User: A tyrosine flanked by isoleucine and glutamate lies on a strand in the binding site of this target, a DUF1292 domain-containing protein from Bacillota.

The target sequence is: MDKIKFTFEETGENVVFCVLGNTQVNEVAYILVVDENEIEDEDMTAYILKATEADDMDIIYEIVDNDEELSVVVPILEKFLDDFEIEL

The starting minibinder is: RPLRISRGGSSSSSGPPPPPGRRLRADMDSARRIVRENGYDPDRMSPLEIMMLAASIAAAKARAASQ

How do they meet?

Expert: All structures and binding outcomes here are computed, not measured. That tyrosine, target Y61, pairs through its backbone with binder L24 in the binder's second strand. The first strand runs along target M44, A46, E85 and E87, and two binder helices cover target I4, I59 and F80. Each variant is compared with the parent, the best design so far.

User: What does R1→H do?

Expert: Predicted binding is about the same, so the parent stays. At the binder's tip, arginine makes a salt bridge with target D67, a backbone hydrogen bond with V64 and a contact with L70. Histidine trades these for contact with D65, suggesting they are dispensable.

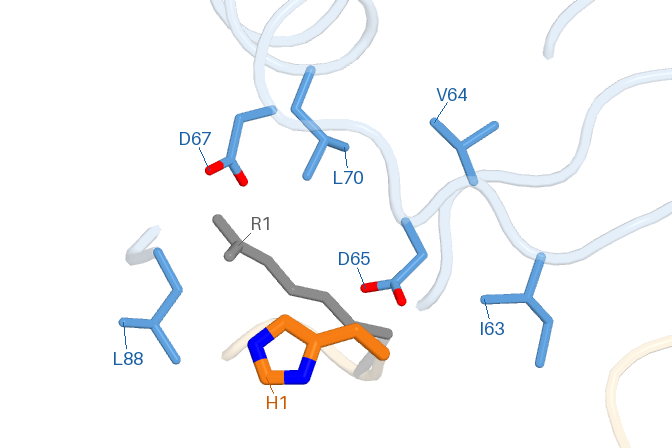
R1→H near target V64, D65 and D67, with the old side chain gray, the new one orange and target residues blue. Each close-up shows one of several predicted models, with close polar atoms joined by dashes; some don't hold up in repeat predictions, and the text doesn't count them.

User: What about R4→E/L24→I/A26→K?

Expert: This variant scores far below the parent and is dropped. In the first strand, E4 puts a negative charge beside target E87. In the second, I24 loses target F17, and K26 exchanges Y61 for I4, while binder D27 loses its backbone pairing with target K5. Charge repulsion and a lysine crowding a hydrophobic site are plausible causes, but no mutation is isolated.

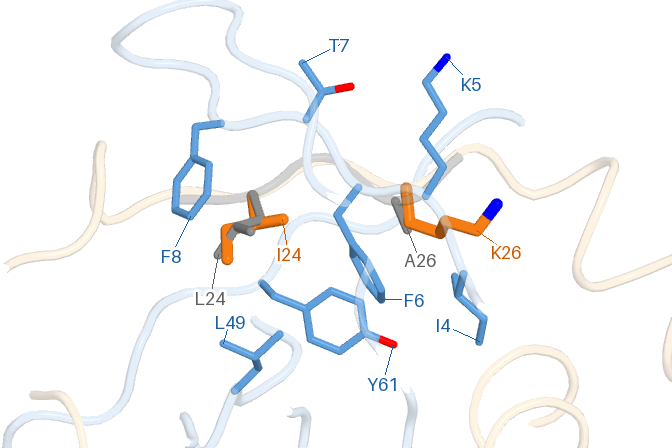
L24→I and A26→K near target I4, F6, F8 and Y61.

User: And P16→N/I34→R/A58→Y?

Expert: It is predicted to bind more weakly and is set aside. Loop residue N16 adds a hydrogen bond to target T45, and Y58 in the second helix reaches target D2 and I4 as well as V19. In the first helix, R34 forms a salt bridge with D2, but both it and binder S30 lose I4. That lost packing may outweigh the gains.

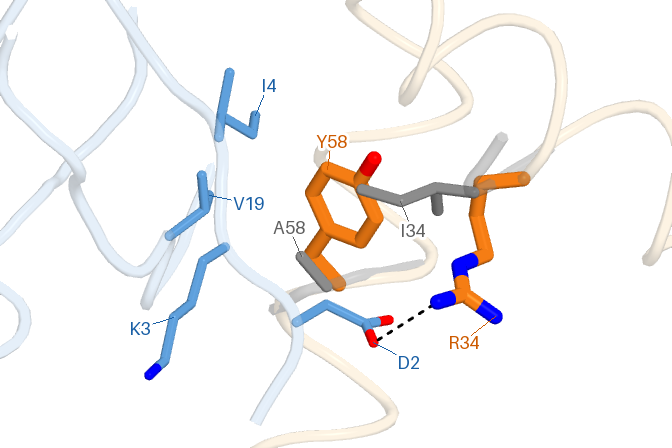
A58→Y and I34→R near target D2, I4 and V19.

User: How does R22→N/P47→R/M52→R fare?

Expert: It scores level with the parent, which stays. Loop residue 22 holds target E10 and I63 through its backbone, which asparagine also does. In the second helix, R47 adds hydrogen bonds to the backbone of target D55 and D56, while position 52 only grazes the target either way.

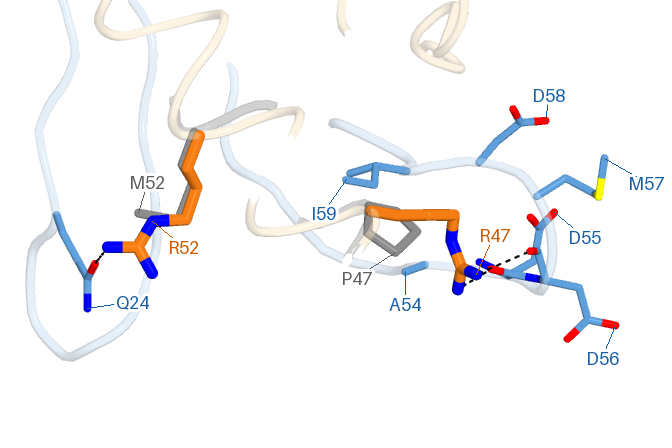
P47→R and M52→R near target Q24, D55, D56 and I59.

User: What happens with S14→K/L48→M/S66→R?

Expert: Predicted binding is stronger, and this becomes the parent. Near the second helix's end, S66 only brushes target D82, whereas R66 hydrogen-bonds to the F80 backbone and touches F84. Binder M48 keeps leucine's contact with target I59, and loop position 14 still has no lasting partner. Arginine's reach may help, though the three mutations share the result.

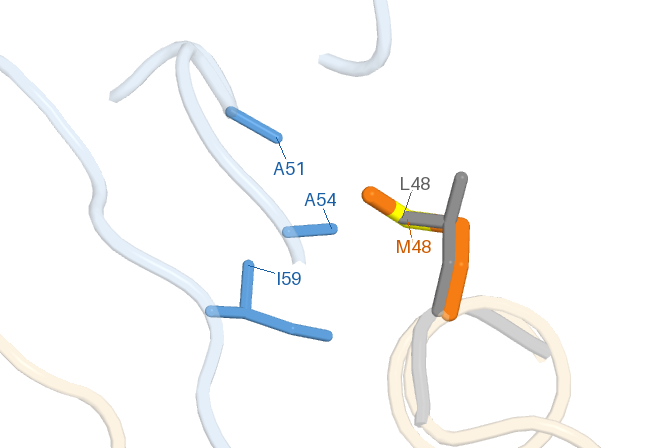
L48→M near target A51, A54 and I59.

User: What about R23→Y?

Expert: The calculation has no clear preference, so R23 stays. Tyrosine gives up this strand residue's salt bridges with target E9, E53 and E62, but keeps its backbone bonds and lies against E9, E10, I60 and E62. That packing, and a new bridge from binder R22 to target E62, may compensate.

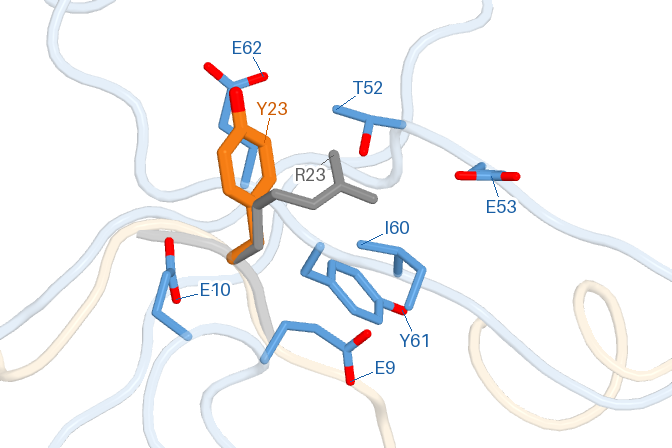
R23→Y near target E9, E53, I60 and E62.

User: And P16→L?

Expert: It is predicted to bind more tightly and is carried forward. Proline in this loop rests on target T45, while leucine hardly reaches it, and binder R4 loses its hydrogen bond there. The contacts do not explain the gain.

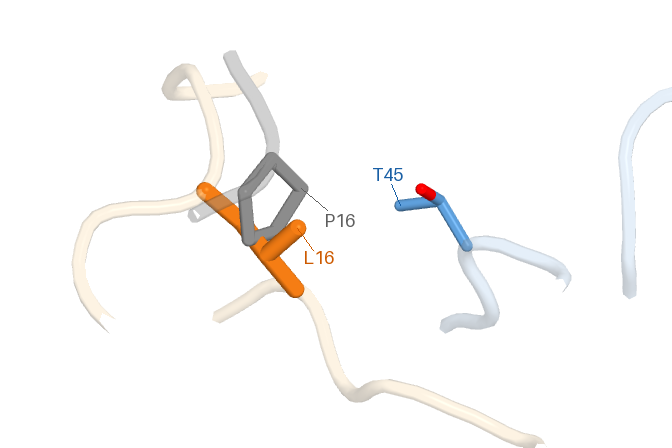
P16→L near target T45.

User: What does S6→R change?

Expert: Predicted binding holds steady, and S6 stays. Arginine replaces serine's hydrogen bond to target E87 with a salt bridge and touches D43. The first strand's backbone pairing with target E85 persists and may matter more than the side chain.

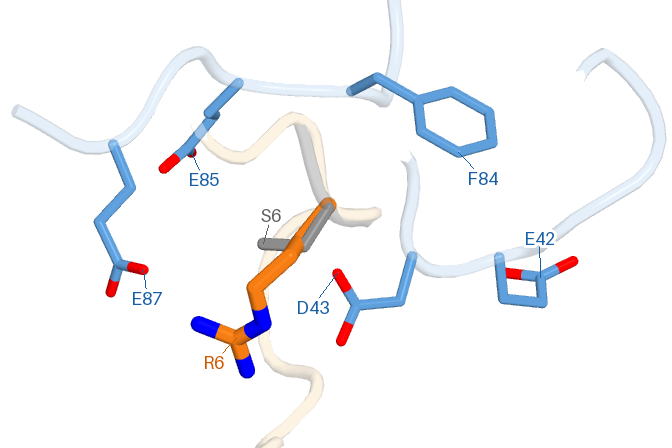
S6→R near target D43, E85 and E87.

User: How about D27→E?

Expert: It scores about the same and is not kept. The longer acid preserves the second strand's pairing with target K5, adding contact with F6 and a hydrogen bond to T7 without evident benefit.

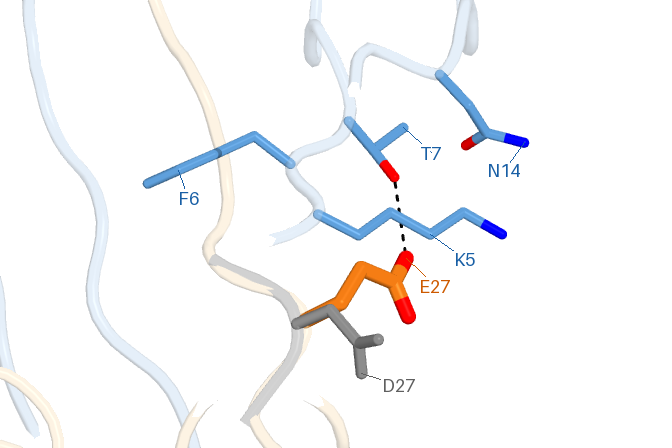
D27→E near target K5, F6 and T7.

User: And I34→H?

Expert: This is disfavored by the calculation, so I34 stays. Histidine hydrogen-bonds to target D2 but loses I4, as does binder S30. The arginine variant shows the same losses, suggesting that the first helix needs hydrophobic contact with I4 more than a polar bond to D2.

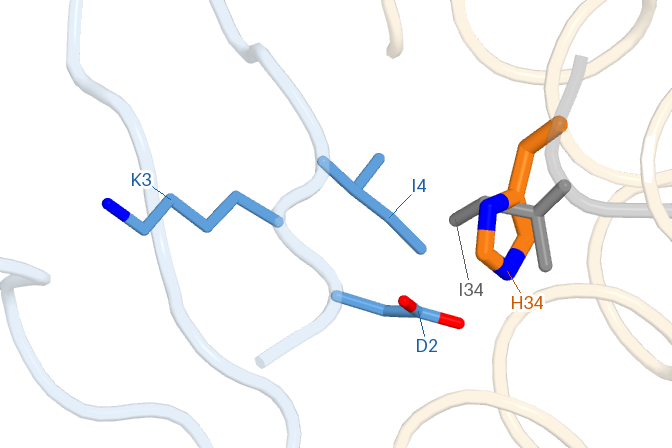
I34→H near target D2 and I4.

User: What comes of A26→P?

Expert: Predicted binding is essentially unchanged, and alanine stays. Proline, lacking an amide hydrogen, loses the strand's backbone bond with target I59 but nestles against F6, I59 and Y61. Its compact nonpolar ring may make up the difference.

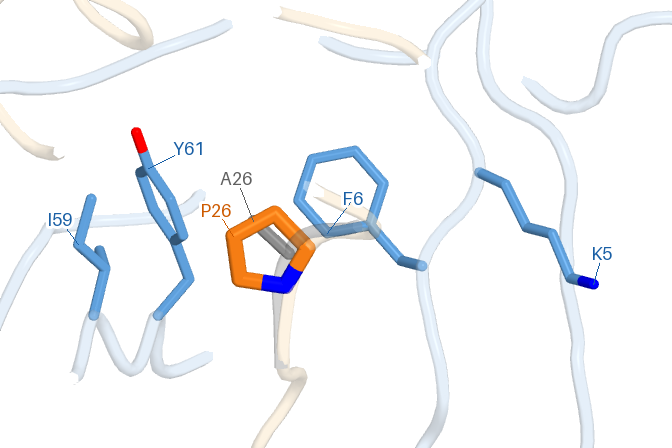
A26→P near target F6, I59 and Y61.

User: What about S11→N?

Expert: It ties with the parent and is left behind. This loop serine only skims target D43 and E87, and asparagine finds no stable contact, so little seems to be at stake.

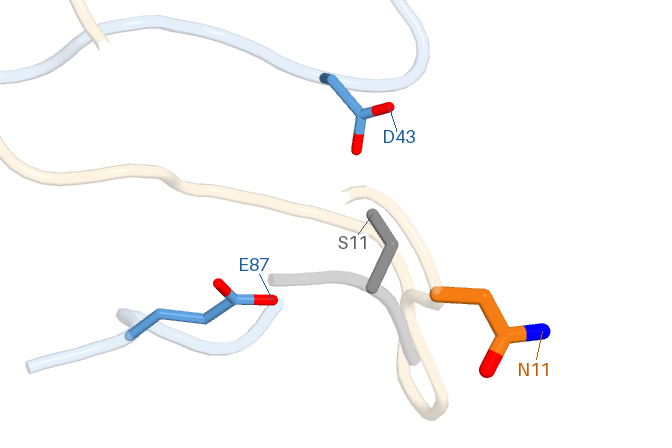
S11→N near target D43 and E87.

User: How does G8→K/S13→R/A58→V fare?

Expert: It scores on a par with the parent, which stays. In the loop, K8 adds contacts along target D82 to E85, and R13, where serine has no steady partner, forms a salt bridge with E87. Helix residue V58 keeps target V19 and adds D2. More contacts do not ensure stronger predicted binding.

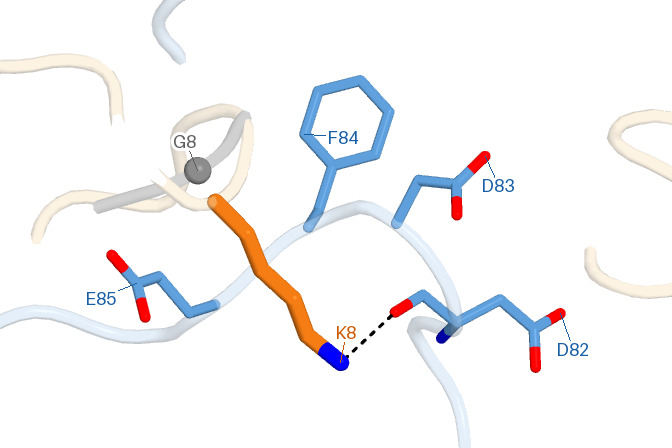
G8→K near target D82, D83, F84 and E85.

User: And I5→L?

Expert: The prediction hardly moves, so I5 stays. Leucine keeps the first strand's contacts with target M44, A46, L81 and I86 but loses L32 and F84. This hydrophobic pocket appears to accept either shape.

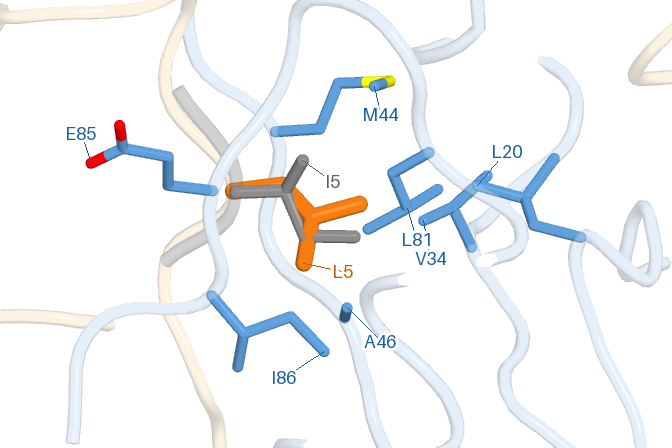
I5→L near target M44, A46, L81 and I86.

User: What does R66→M do?

Expert: It is less likely to bind, by the model, and R66 stays. Methionine touches target F84 but cannot donate arginine's hydrogen bond to the F80 backbone. Binder A59 also loses target F80, and binder R63 its salt bridge with target D82. Arginine may therefore help seat the helix end on this acidic region.

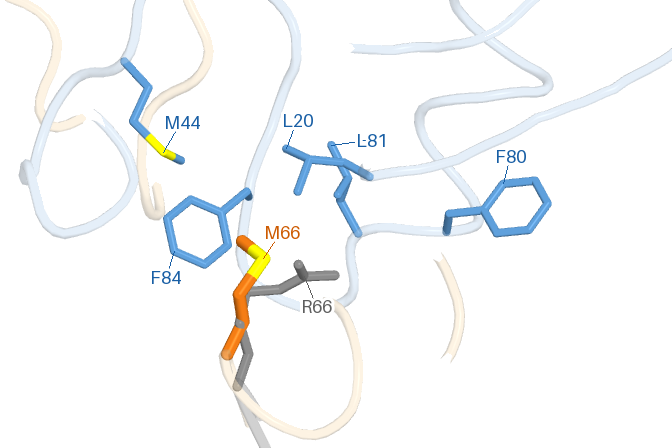
R66→M near target F80, L81 and F84.

User: What about P2→A/I5→L/S11→N?

Expert: Predicted binding is comparable, and none is adopted. Near the binder's tip, alanine touches target Y47 as proline does. Binder L5 again loses target L32 and F84, and N11 again has no settled partner.

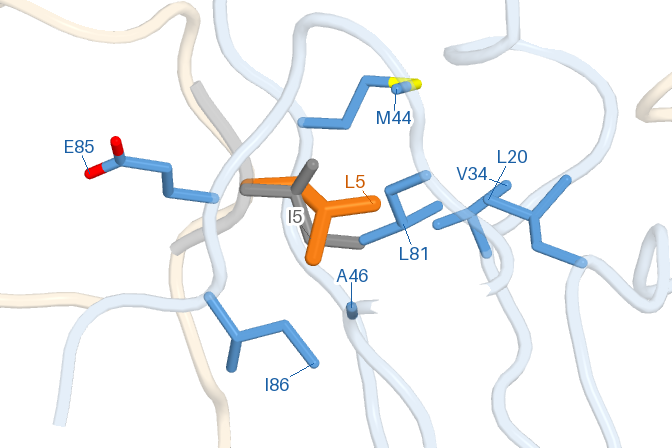
I5→L near target M44, A46, L81 and I86.

User: And G8→K?

Expert: It is favored by the calculation and becomes the parent. Just past the first strand, lysine keeps glycine's backbone bond with target D83, adds a hydrogen bond to the D82 backbone and lies along D83, F84 and E85. A long, positive side chain plausibly suits this acidic stretch. Its benefit alone suggests that S13→R, A58→V or both offset it in the combined variant.

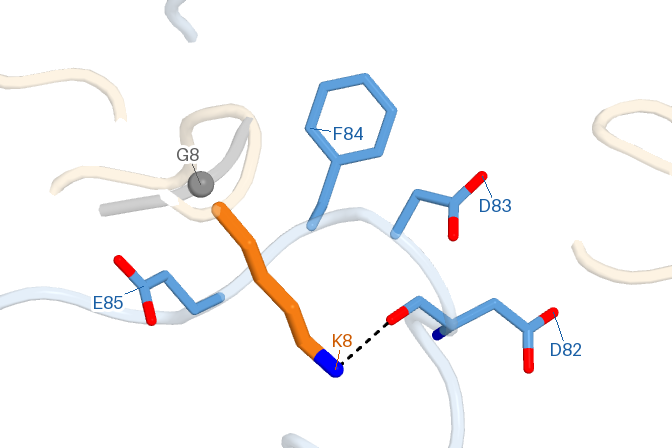
G8→K near target D82, D83, F84 and E85.

User: Which design is best overall?

Expert: The one carrying G8→K/S14→K/P16→L/L48→M/S66→R scores far above the start and has a confidently predicted interface.

Its sequence is: RPLRISRKGSSSSKGLPPPPGRRLRADMDSARRIVRENGYDPDRMSPMEIMMLAASIAAAKARAARQ

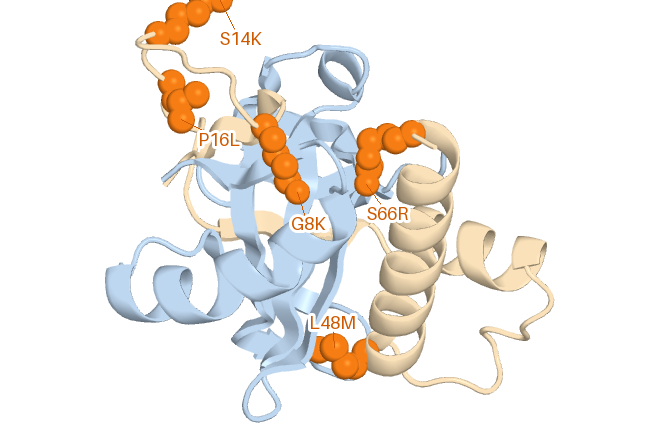
The final complex, with the target pale blue, the binder pale orange and side chains that differ from the start as orange spheres.

User: What does this target want from a binder?

Expert: The predictions favor two strands paired with the target's backbone and anchored by nonpolar side chains. Binder position 5 takes isoleucine or leucine against target M44, A46 and L81, binder L24 meets target F6, F8 and F17, and position 26 takes compact alanine or proline. In the first helix, isoleucine at 34 covers target I4.

Around the target's acidic stretch from F80 to E85, the predictions favor long, positive side chains that bond to its backbone: lysine at binder position 8 and arginine at 66. Leucine at 16 is also favored, for unclear reasons, while extra polar contacts at 6 and 27 bring no predicted gain.

The predictions argue against polar replacements at 34, methionine at 66, and the combination R4→E/L24→I/A26→K, which sets like charges together and disturbs the second strand's pairing.